Biochemist: A tyrosine on a loop is the only aromatic residue at this site on our target, an archaeal AsnC/Lrp transcription regulator ligand binding domain-containing protein.

The target sequence is: MVIGVTMINVLPGYEKAAYRELKNIEGIKDVYHVFGEYDFVVIIDVKDLSILNAVVDRIRESETVTATQTIIGAEL

The starting antibody Fv is: VH: QITLKESGPTLVKPTQTLTLTCTVSGFSVKRAIINWIRQPPGKALEWLGVIITSEIYEYNAAFMSRLTITKDNSKNQVVLTMNNMDPVDTATYYCARVRRNPRGSLEYYWGQGTLVTVSS VL: DIQMTQSPSSLSASVGDRVTITCKASQDISINVAWYQQKPGKAPKLLIYDASKRATGVPDRFSGSGYGTDFTFTISSLQPEDIATYFCQQLYTSAWTFGQGTKLEIK

Backbone model:
Amino acid sequence: MVIGVTMINVLPGYEKAAYRELKNIEGIKDVYHVFGEYDFVVIIDVKDLSILNAVVDRIRESETVTATQTIIGAEL
Amino acid sequence: QITLKESGPTLVKPTQTLTLTCTVSGFSVKRAIINWIRQPPGKALEWLGVIITSEIYEYNAAFMSRLTITKDNSKNQVVLTMNNMDPVDTATYYCARVRRNPRGSLEYYWGQGTLVTVSS
Amino acid sequence: DIQMTQSPSSLSASVGDRVTITCKASQDISINVAWYQQKPGKAPKLLIYDASKRATGVPDRFSGSGYGTDFTFTISSLQPEDIATYFCQQLYTSAWTFGQGTKLEIK
Repeated sequence: MVIGVTMINVLPGYEKAAYRELKNIEGIKDVYHVFGEYDFVVIIDVKDLSILNAVVDRIRESETVTATQTIIGAEL
Repeated sequence: QITLKESGPTLVKPTQTLTLTCTVSGFSVKRAIINWIRQPPGKALEWLGVIITSEIYEYNAAFMSRLTITKDNSKNQVVLTMNNMDPVDTATYYCARVRRNPRGSLEYYWGQGTLVTVSS
Repeated sequence: DIQMTQSPSSLSASVGDRVTITCKASQDISINVAWYQQKPGKAPKLLIYDASKRATGVPDRFSGSGYGTDFTFTISSLQPEDIATYFCQQLYTSAWTFGQGTKLEIK
């Protein structure tokens, strides 16, 4: 299992649309609308790294999404 | 080359339903944000609505009772349907794609527009 | 709805003049304004976005400024080909609204 945390910025005014789209992406466990430098933080919980990359690529395919930054969870 | 082109009837009788098709080339409509905008002769632009995915869309409150926007991903098209047309709906109708590229720049692509006249 | 109040509604100026057009938003929209040029029978052309950034291929004589509610569009030295209607647009929400336009004529 691989955990990714992706910070997301979206086009102004498209926050509701982006939230709805993100909630429908397979592999995204949780979606949080946040304040600060980013608009959203999503938790990606998937089988392996190749699937994680595919989920991030799918997020970036949305024209509502203007920037992403992903942190990959490490095992302790 | 990215293009958008509006097609459909140029003359519609009052009470009839208008159907306009925006055919795009150079990108996939599947996840593209496509807006419909109209401009009555000599007047300001008026936003009609936006479609983001087949399930995610938003309409101008003034038109939402008679307006439908849909995507046909297999044909790379977006369709505008507006019921109960009236002479005041005479306008040039545009479809437009507006996005930010990875560098943060705003890119826009407007169709050439199609004049729709509503009269007896 | 966010209203964009544009002024003046029409303007006549000479080649080489500095032209200024303003838009006022009914609420704070930060820098989320764009400026367009529209010639008769043509689709709008984007000139300025994010209040002050010039779109690709737009000549340096076109500029914009502002933040919050008050926005200004400037042509530093008017050229004959600049005859058009100019208008602002808010992009703060997905429900776009547009200024009424300024018809620019050359004396």

Structural biologist: Every structure and binding outcome here is computed rather than measured. H: and L: mark the heavy and light chains, each numbered sequentially, and residues without a prefix belong to the target.

Biochemist: Summarise what H:T53A with H:I56V means for binding.

Structural biologist: Predicted binding is reduced. In the parent sequence, our best so far, H:Ile56 of CDR-H2 rests against the helical Ala17, Arg20 and Glu21, while H:Thr53 grazes Glu21. The variant cannot be placed reliably, so its contacts offer no explanation.

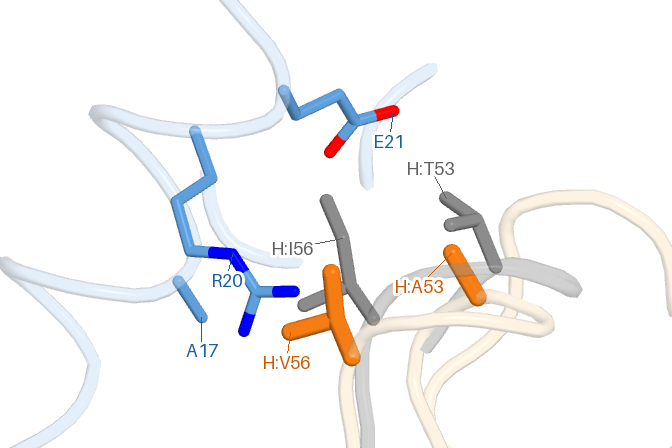
H:I56V and H:T53A are shown by Ala17, Arg20 and Glu21, with old side chains gray, new ones orange and target residues blue. Here and below, any dashes link polar atoms that lie close in one sampled model; a bond that most other predictions lack is treated as absent in the text.

Biochemist: Does the variant with H:I52V and H:Y108V lose or gain affinity?

Structural biologist: It gains predicted affinity and becomes the parent sequence. The smaller H:Val52 keeps Tyr14 but releases Thr64, and H:Arg31 gains a backbone hydrogen bond with Glu63. Neither H:Tyr108 nor its replacement steadily touches the target. Trimming may let the loops settle better, but neither substitution can be credited alone.

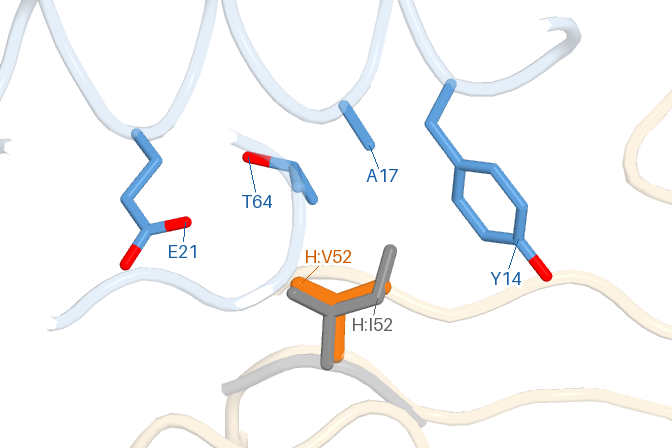
H:I52V is shown with Tyr14, Ala17, Glu21 and Thr64.

Biochemist: Would H:A32E be expected to raise or lower binding?

Structural biologist: Lower it, most likely, and sharply. H:Ala32 only brushes Glu63, whereas glutamate presses a like charge against it. Repulsion probably explains why H:Arg31 and H:Ile33 lose their backbone hydrogen bonds to Glu63.

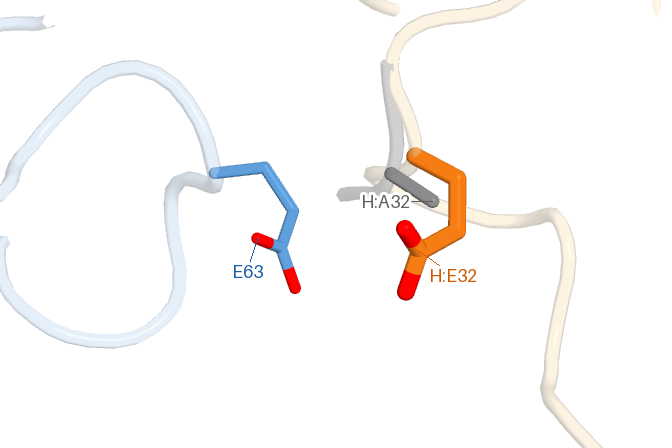
H:A32E is shown beside Glu63.

Biochemist: Is H:R31S with H:R97M a favourable change?

Structural biologist: No, it is predicted to be unfavourable. H:Arg31 forms a salt bridge with Glu61, and H:Arg97 another with Glu63. Serine hardly reaches the target and methionine makes no lasting contact. Losing charge pairing is the likely cost, though the two shares cannot be separated.

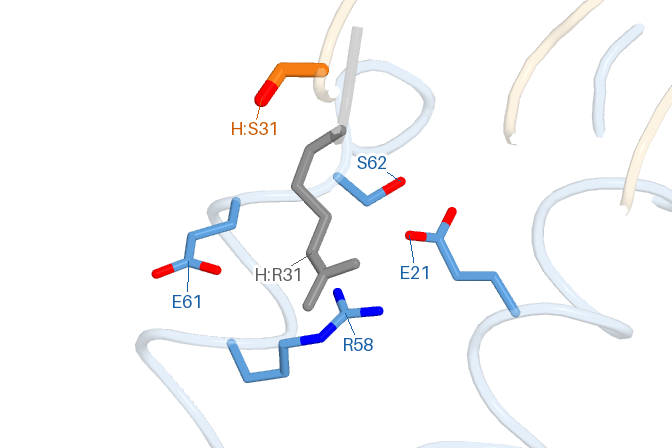
H:R31S is shown with Glu21, Arg58, Glu61 and Ser62.

Biochemist: Explain what H:R31K, H:V52T and L:T93V do together.

Structural biologist: They impair modelled binding. H:Lys31 still touches Glu61 but lacks the salt bridge, so positive charge alone may not suffice. H:Thr52 adds a hydrogen bond to Glu21, while H:Glu55 loses its backbone bond to Arg20. L:Val93, like the threonine, stays marginal.

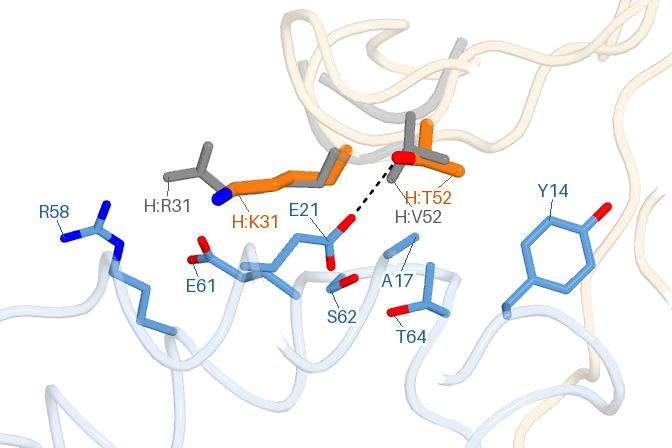
H:R31K and H:V52T are shown with residues including Tyr14, Glu21 and Glu61.

Biochemist: Is binding preserved, improved or reduced following H:I33F, H:N35V and L:S94V?

Structural biologist: Greatly reduced, by prediction. All three original residues border Tyr14, and H:Ile33 also lies against Glu63 and Thr64. Phenylalanine may crowd that space, but without a dependable pose this is conjecture.

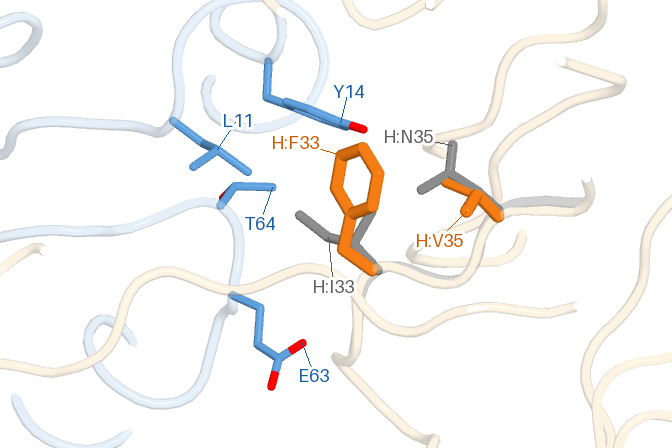
H:I33F and H:N35V are laid onto the parent's pose beside Leu11, Tyr14, Glu63 and Thr64.

Biochemist: Summarise the consequence of H:N35L.

Structural biologist: Predicted binding is enhanced, and the substitution is carried forward. Leucine, like asparagine, only skims Tyr14, but H:Val50 now packs against that tyrosine. The benefit may be indirect, through a more hydrophobic lining around the ring.

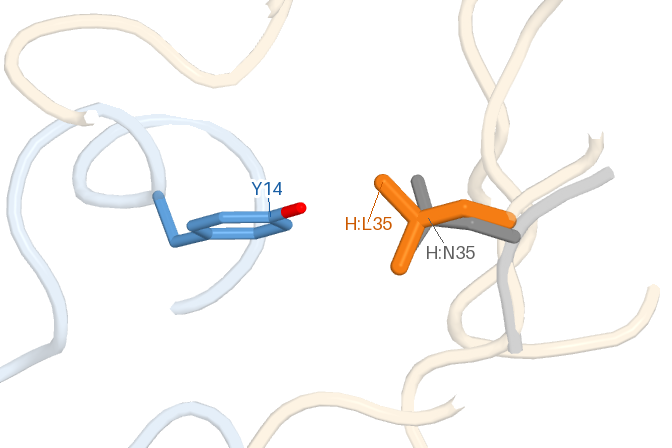
H:N35L is shown beside Tyr14.

Biochemist: Does combining H:T53A, H:R100K and L:N32L lose or gain affinity?

Structural biologist: It gains computed affinity, and all three join the parent sequence. H:Lys100 reaches Leu11 as well as Thr66, where arginine meets only Thr66. L:Leu32 keeps the Pro12 contact with a nonpolar side chain that plausibly suits proline's ring. H:Ala53 leaves Glu21, and H:Glu55 gains a hydrogen bond to Asn24. Backbone bonds from H:Ile33 to Glu63 and L:Tyr92 to Gly13 disappear, yet the set comes out ahead.

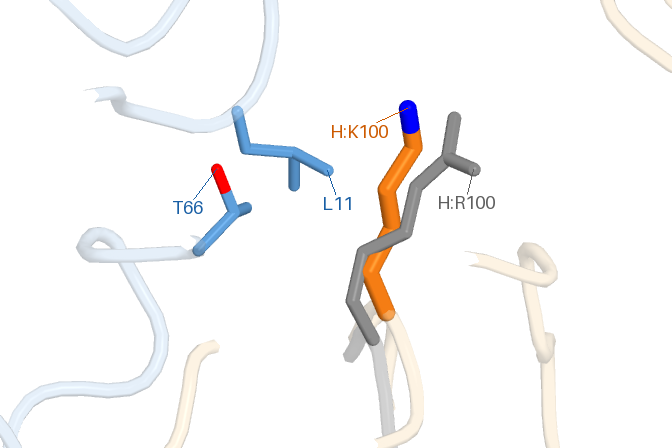
H:R100K is shown with Leu11 and Thr66.

Biochemist: Would H:I33V, H:I56V and H:R97Q be expected to raise or lower binding?

Structural biologist: Most likely lower it, by a wide margin. H:Val33 keeps the isoleucine's partners, but H:Val56 loses Arg20, and H:Gln97 offers Glu63 a neutral hydrogen bond instead of a salt bridge. The bridge from H:Arg31 to Glu61 also goes, so weaker charge pairing is a plausible contributor.

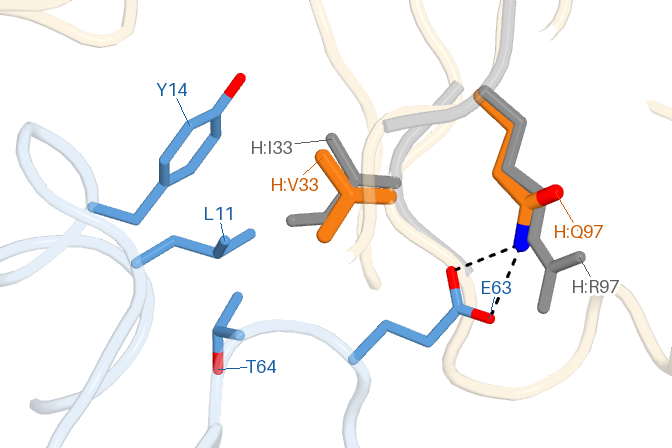
H:I33V and H:R97Q are shown with Leu11, Tyr14, Glu63 and Thr64.

Biochemist: Could you say whether H:Y57L is favourable?

Structural biologist: It is predicted to be neutral, so the parent sequence stands. H:Tyr57 has only a glancing contact with Arg20, and leucine has no steady partner. The H:Glu55 bond to Asn24 is lost at no evident cost.

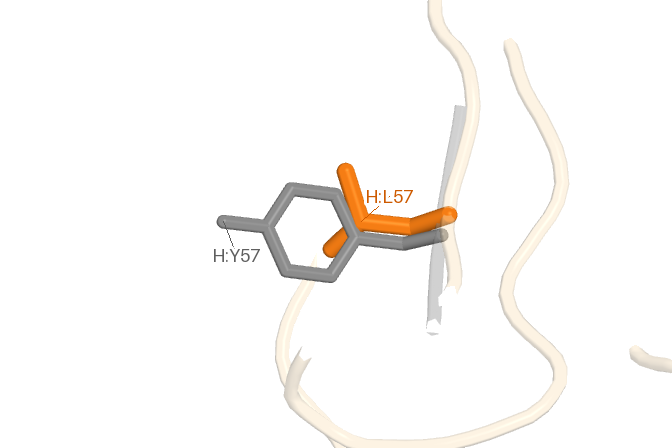
H:Y57L is shown with no target residue near enough to draw.

Biochemist: Explain what H:I56L does to binding.

Structural biologist: It impairs predicted binding. Leucine retains Arg20 and Glu21 but loses Ala17, and the H:Glu55 bond to Asn24 goes too. The side chains are the same size, which suggests that branching near the backbone fits this helix better.

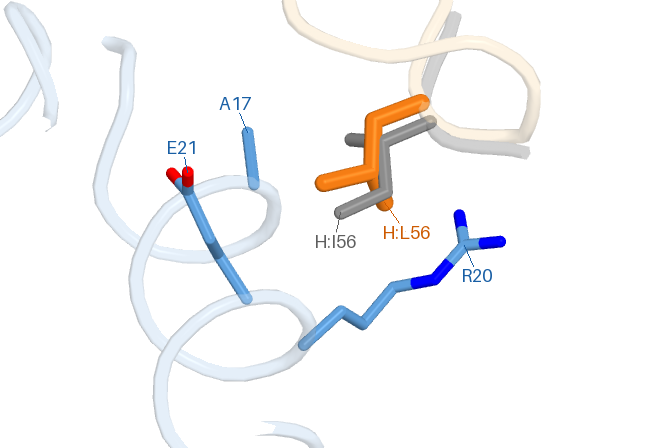
H:I56L is shown with Ala17, Arg20 and Glu21.

Biochemist: Is binding preserved, improved or reduced following L:S94P?

Structural biologist: Strongly reduced in the model. L:Ser94 sits against Tyr14, whereas proline meets Gly13. L:Trp96 picks up both, but H:Val52 loses Tyr14, H:Val98 loses Leu11, and H:Arg31 loses its backbone bond to Glu63. Proline's rigidity may reshape CDR-L3 and shift the whole interface.

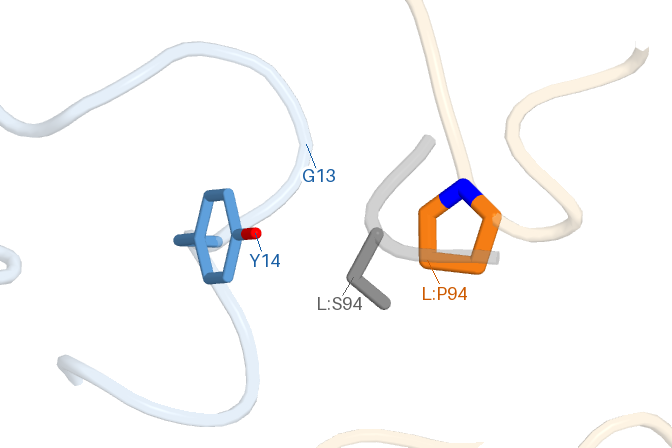
L:S94P is shown with Gly13 and Tyr14.

Biochemist: Summarise the effect of H:V52S with H:R97I.

Structural biologist: Expected binding falls steeply. The substitutions remove a nonpolar side chain from beside Tyr14 and Thr64, and a positive partner from Glu63. Either could matter, but no trustworthy arrangement emerges to show the new contacts.

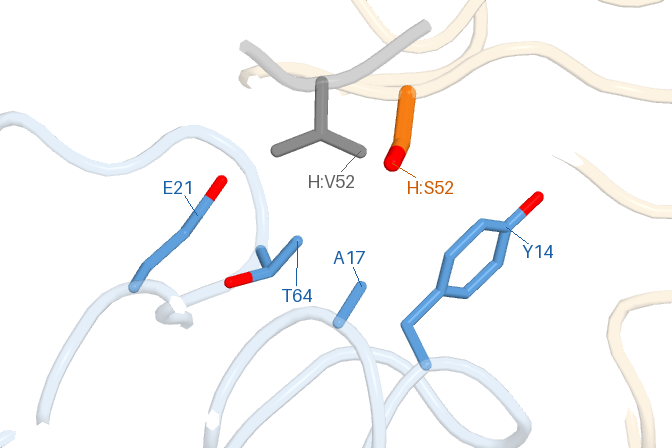
H:V52S is shown with Tyr14, Ala17, Glu21 and Thr64.

Biochemist: Does the variant with H:S54G, H:E55N and H:I56V lose or gain affinity?

Structural biologist: Neither; predicted affinity is about preserved, and the parent sequence stays. H:Gly54, like the serine, has no stable contact. H:Asn55 gives up the hydrogen bonds to Arg20 and Asn24, while H:Val56 keeps all three helix partners. A new backbone bond from H:Tyr57 to Arg20 and packing of H:Ala53 against Glu21 may compensate.

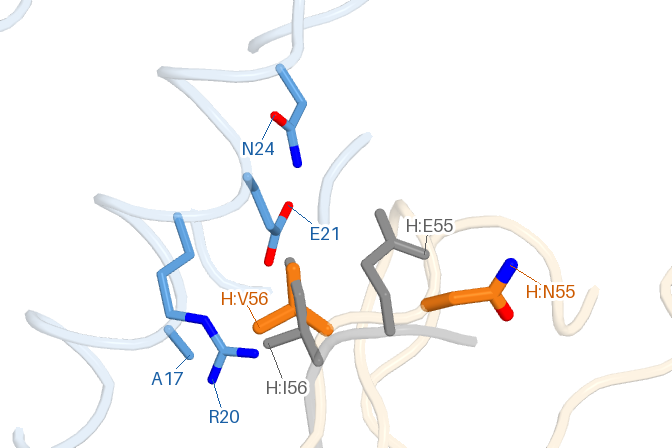
H:I56V and H:E55N are shown with Ala17, Arg20, Glu21 and Asn24.

Biochemist: Would H:R99H with L:Y92K be expected to raise or lower binding?

Structural biologist: Lower it substantially, the prediction says. H:Arg99 lies along Glu63 and forms a salt bridge, while the shorter, mostly neutral histidine scarcely reaches it. L:Tyr92 brushes Pro12 and Gly13, and lysine only Gly13. The lost bridge seems the likelier cause, though it is not isolated.

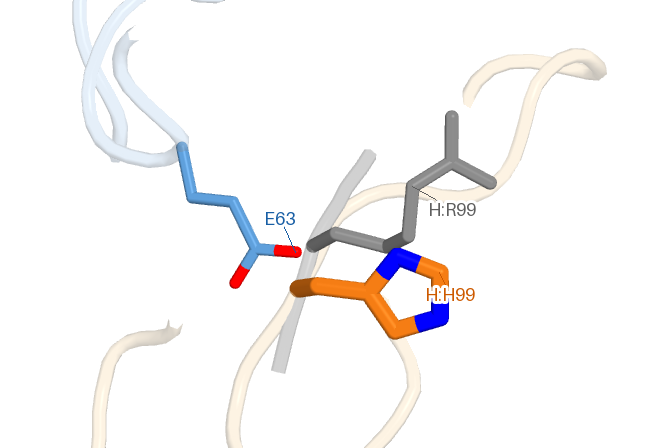
H:R99H is shown beside Glu63.

Biochemist: Is H:V52M with L:L32Q favourable?

Structural biologist: No, it is computed to be unfavourable. H:Met52 adds Ala17 to the Tyr14 and Thr64 contacts, but H:Glu55 loses both hydrogen bonds, and polar L:Gln32 largely lets go of Pro12. Extra bulk may displace CDR-H2, or the weaker proline contact may be responsible.

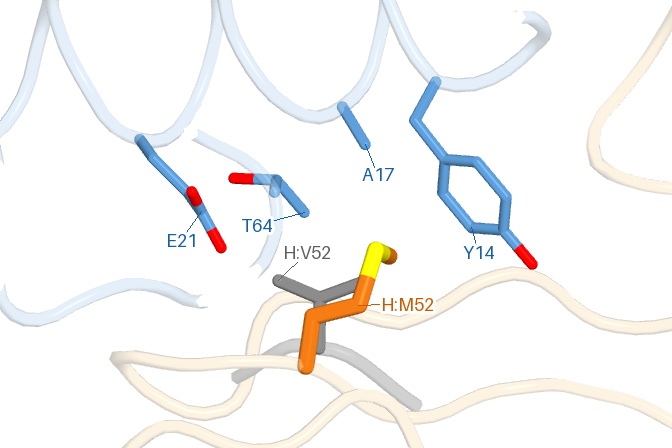
H:V52M is shown with Tyr14, Ala17, Glu21 and Thr64.

Biochemist: Which design is best overall?

Structural biologist: The one carrying H:N35L, H:I52V, H:T53A, H:R100K, H:Y108V and L:N32L. It is predicted to bind far better than the start, with a confidently modelled interface.

Its sequence is: VH: QITLKESGPTLVKPTQTLTLTCTVSGFSVKRAIILWIRQPPGKALEWLGVIVASEIYEYNAAFMSRLTITKDNSKNQVVLTMNNMDPVDTATYYCARVRKNPRGSLEVYWGQGTLVTVSS VL: DIQMTQSPSSLSASVGDRVTITCKASQDISILVAWYQQKPGKAPKLLIYDASKRATGVPDRFSGSGYGTDFTFTISSLQPEDIATYFCQQLYTSAWTFGQGTKLEIK

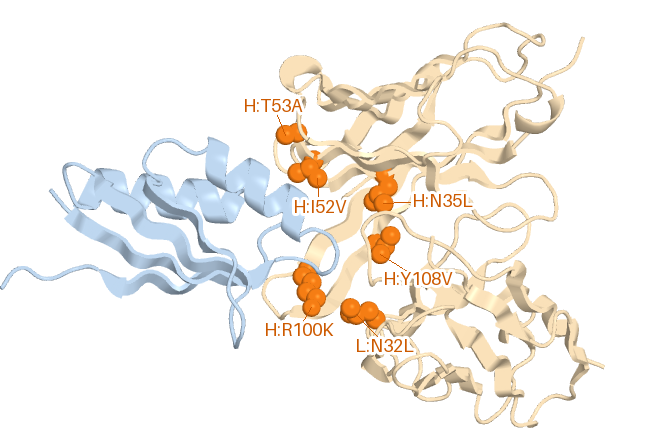
The final complex is shown with the target pale blue, the binder pale orange and side chains that differ from the start as orange spheres.

Biochemist: What does this target want from a binder?

Structural biologist: The predictions favour arginines facing the acidic patch: H:Arg31 for Glu61, and H:Arg97 and H:Arg99 for Glu63. Every variant replacing one fares worse, though always alongside other substitutions. Around Tyr14 they favour aliphatic side chains, namely H:Ile33, H:Leu35, H:Val50 and H:Val52, together with small L:Ser94. Beta-branched H:Ile56 suits the helix, with valine tolerated in one combination. In the best design, L:Leu32 covers Pro12 and H:Lys100 spans Leu11 and Thr66.

The clearest things to avoid are an acid in place of H:Ala32, proline for L:Ser94 and leucine for H:Ile56. With less certainty, the predictions also disfavour polar or longer replacements for H:Val52.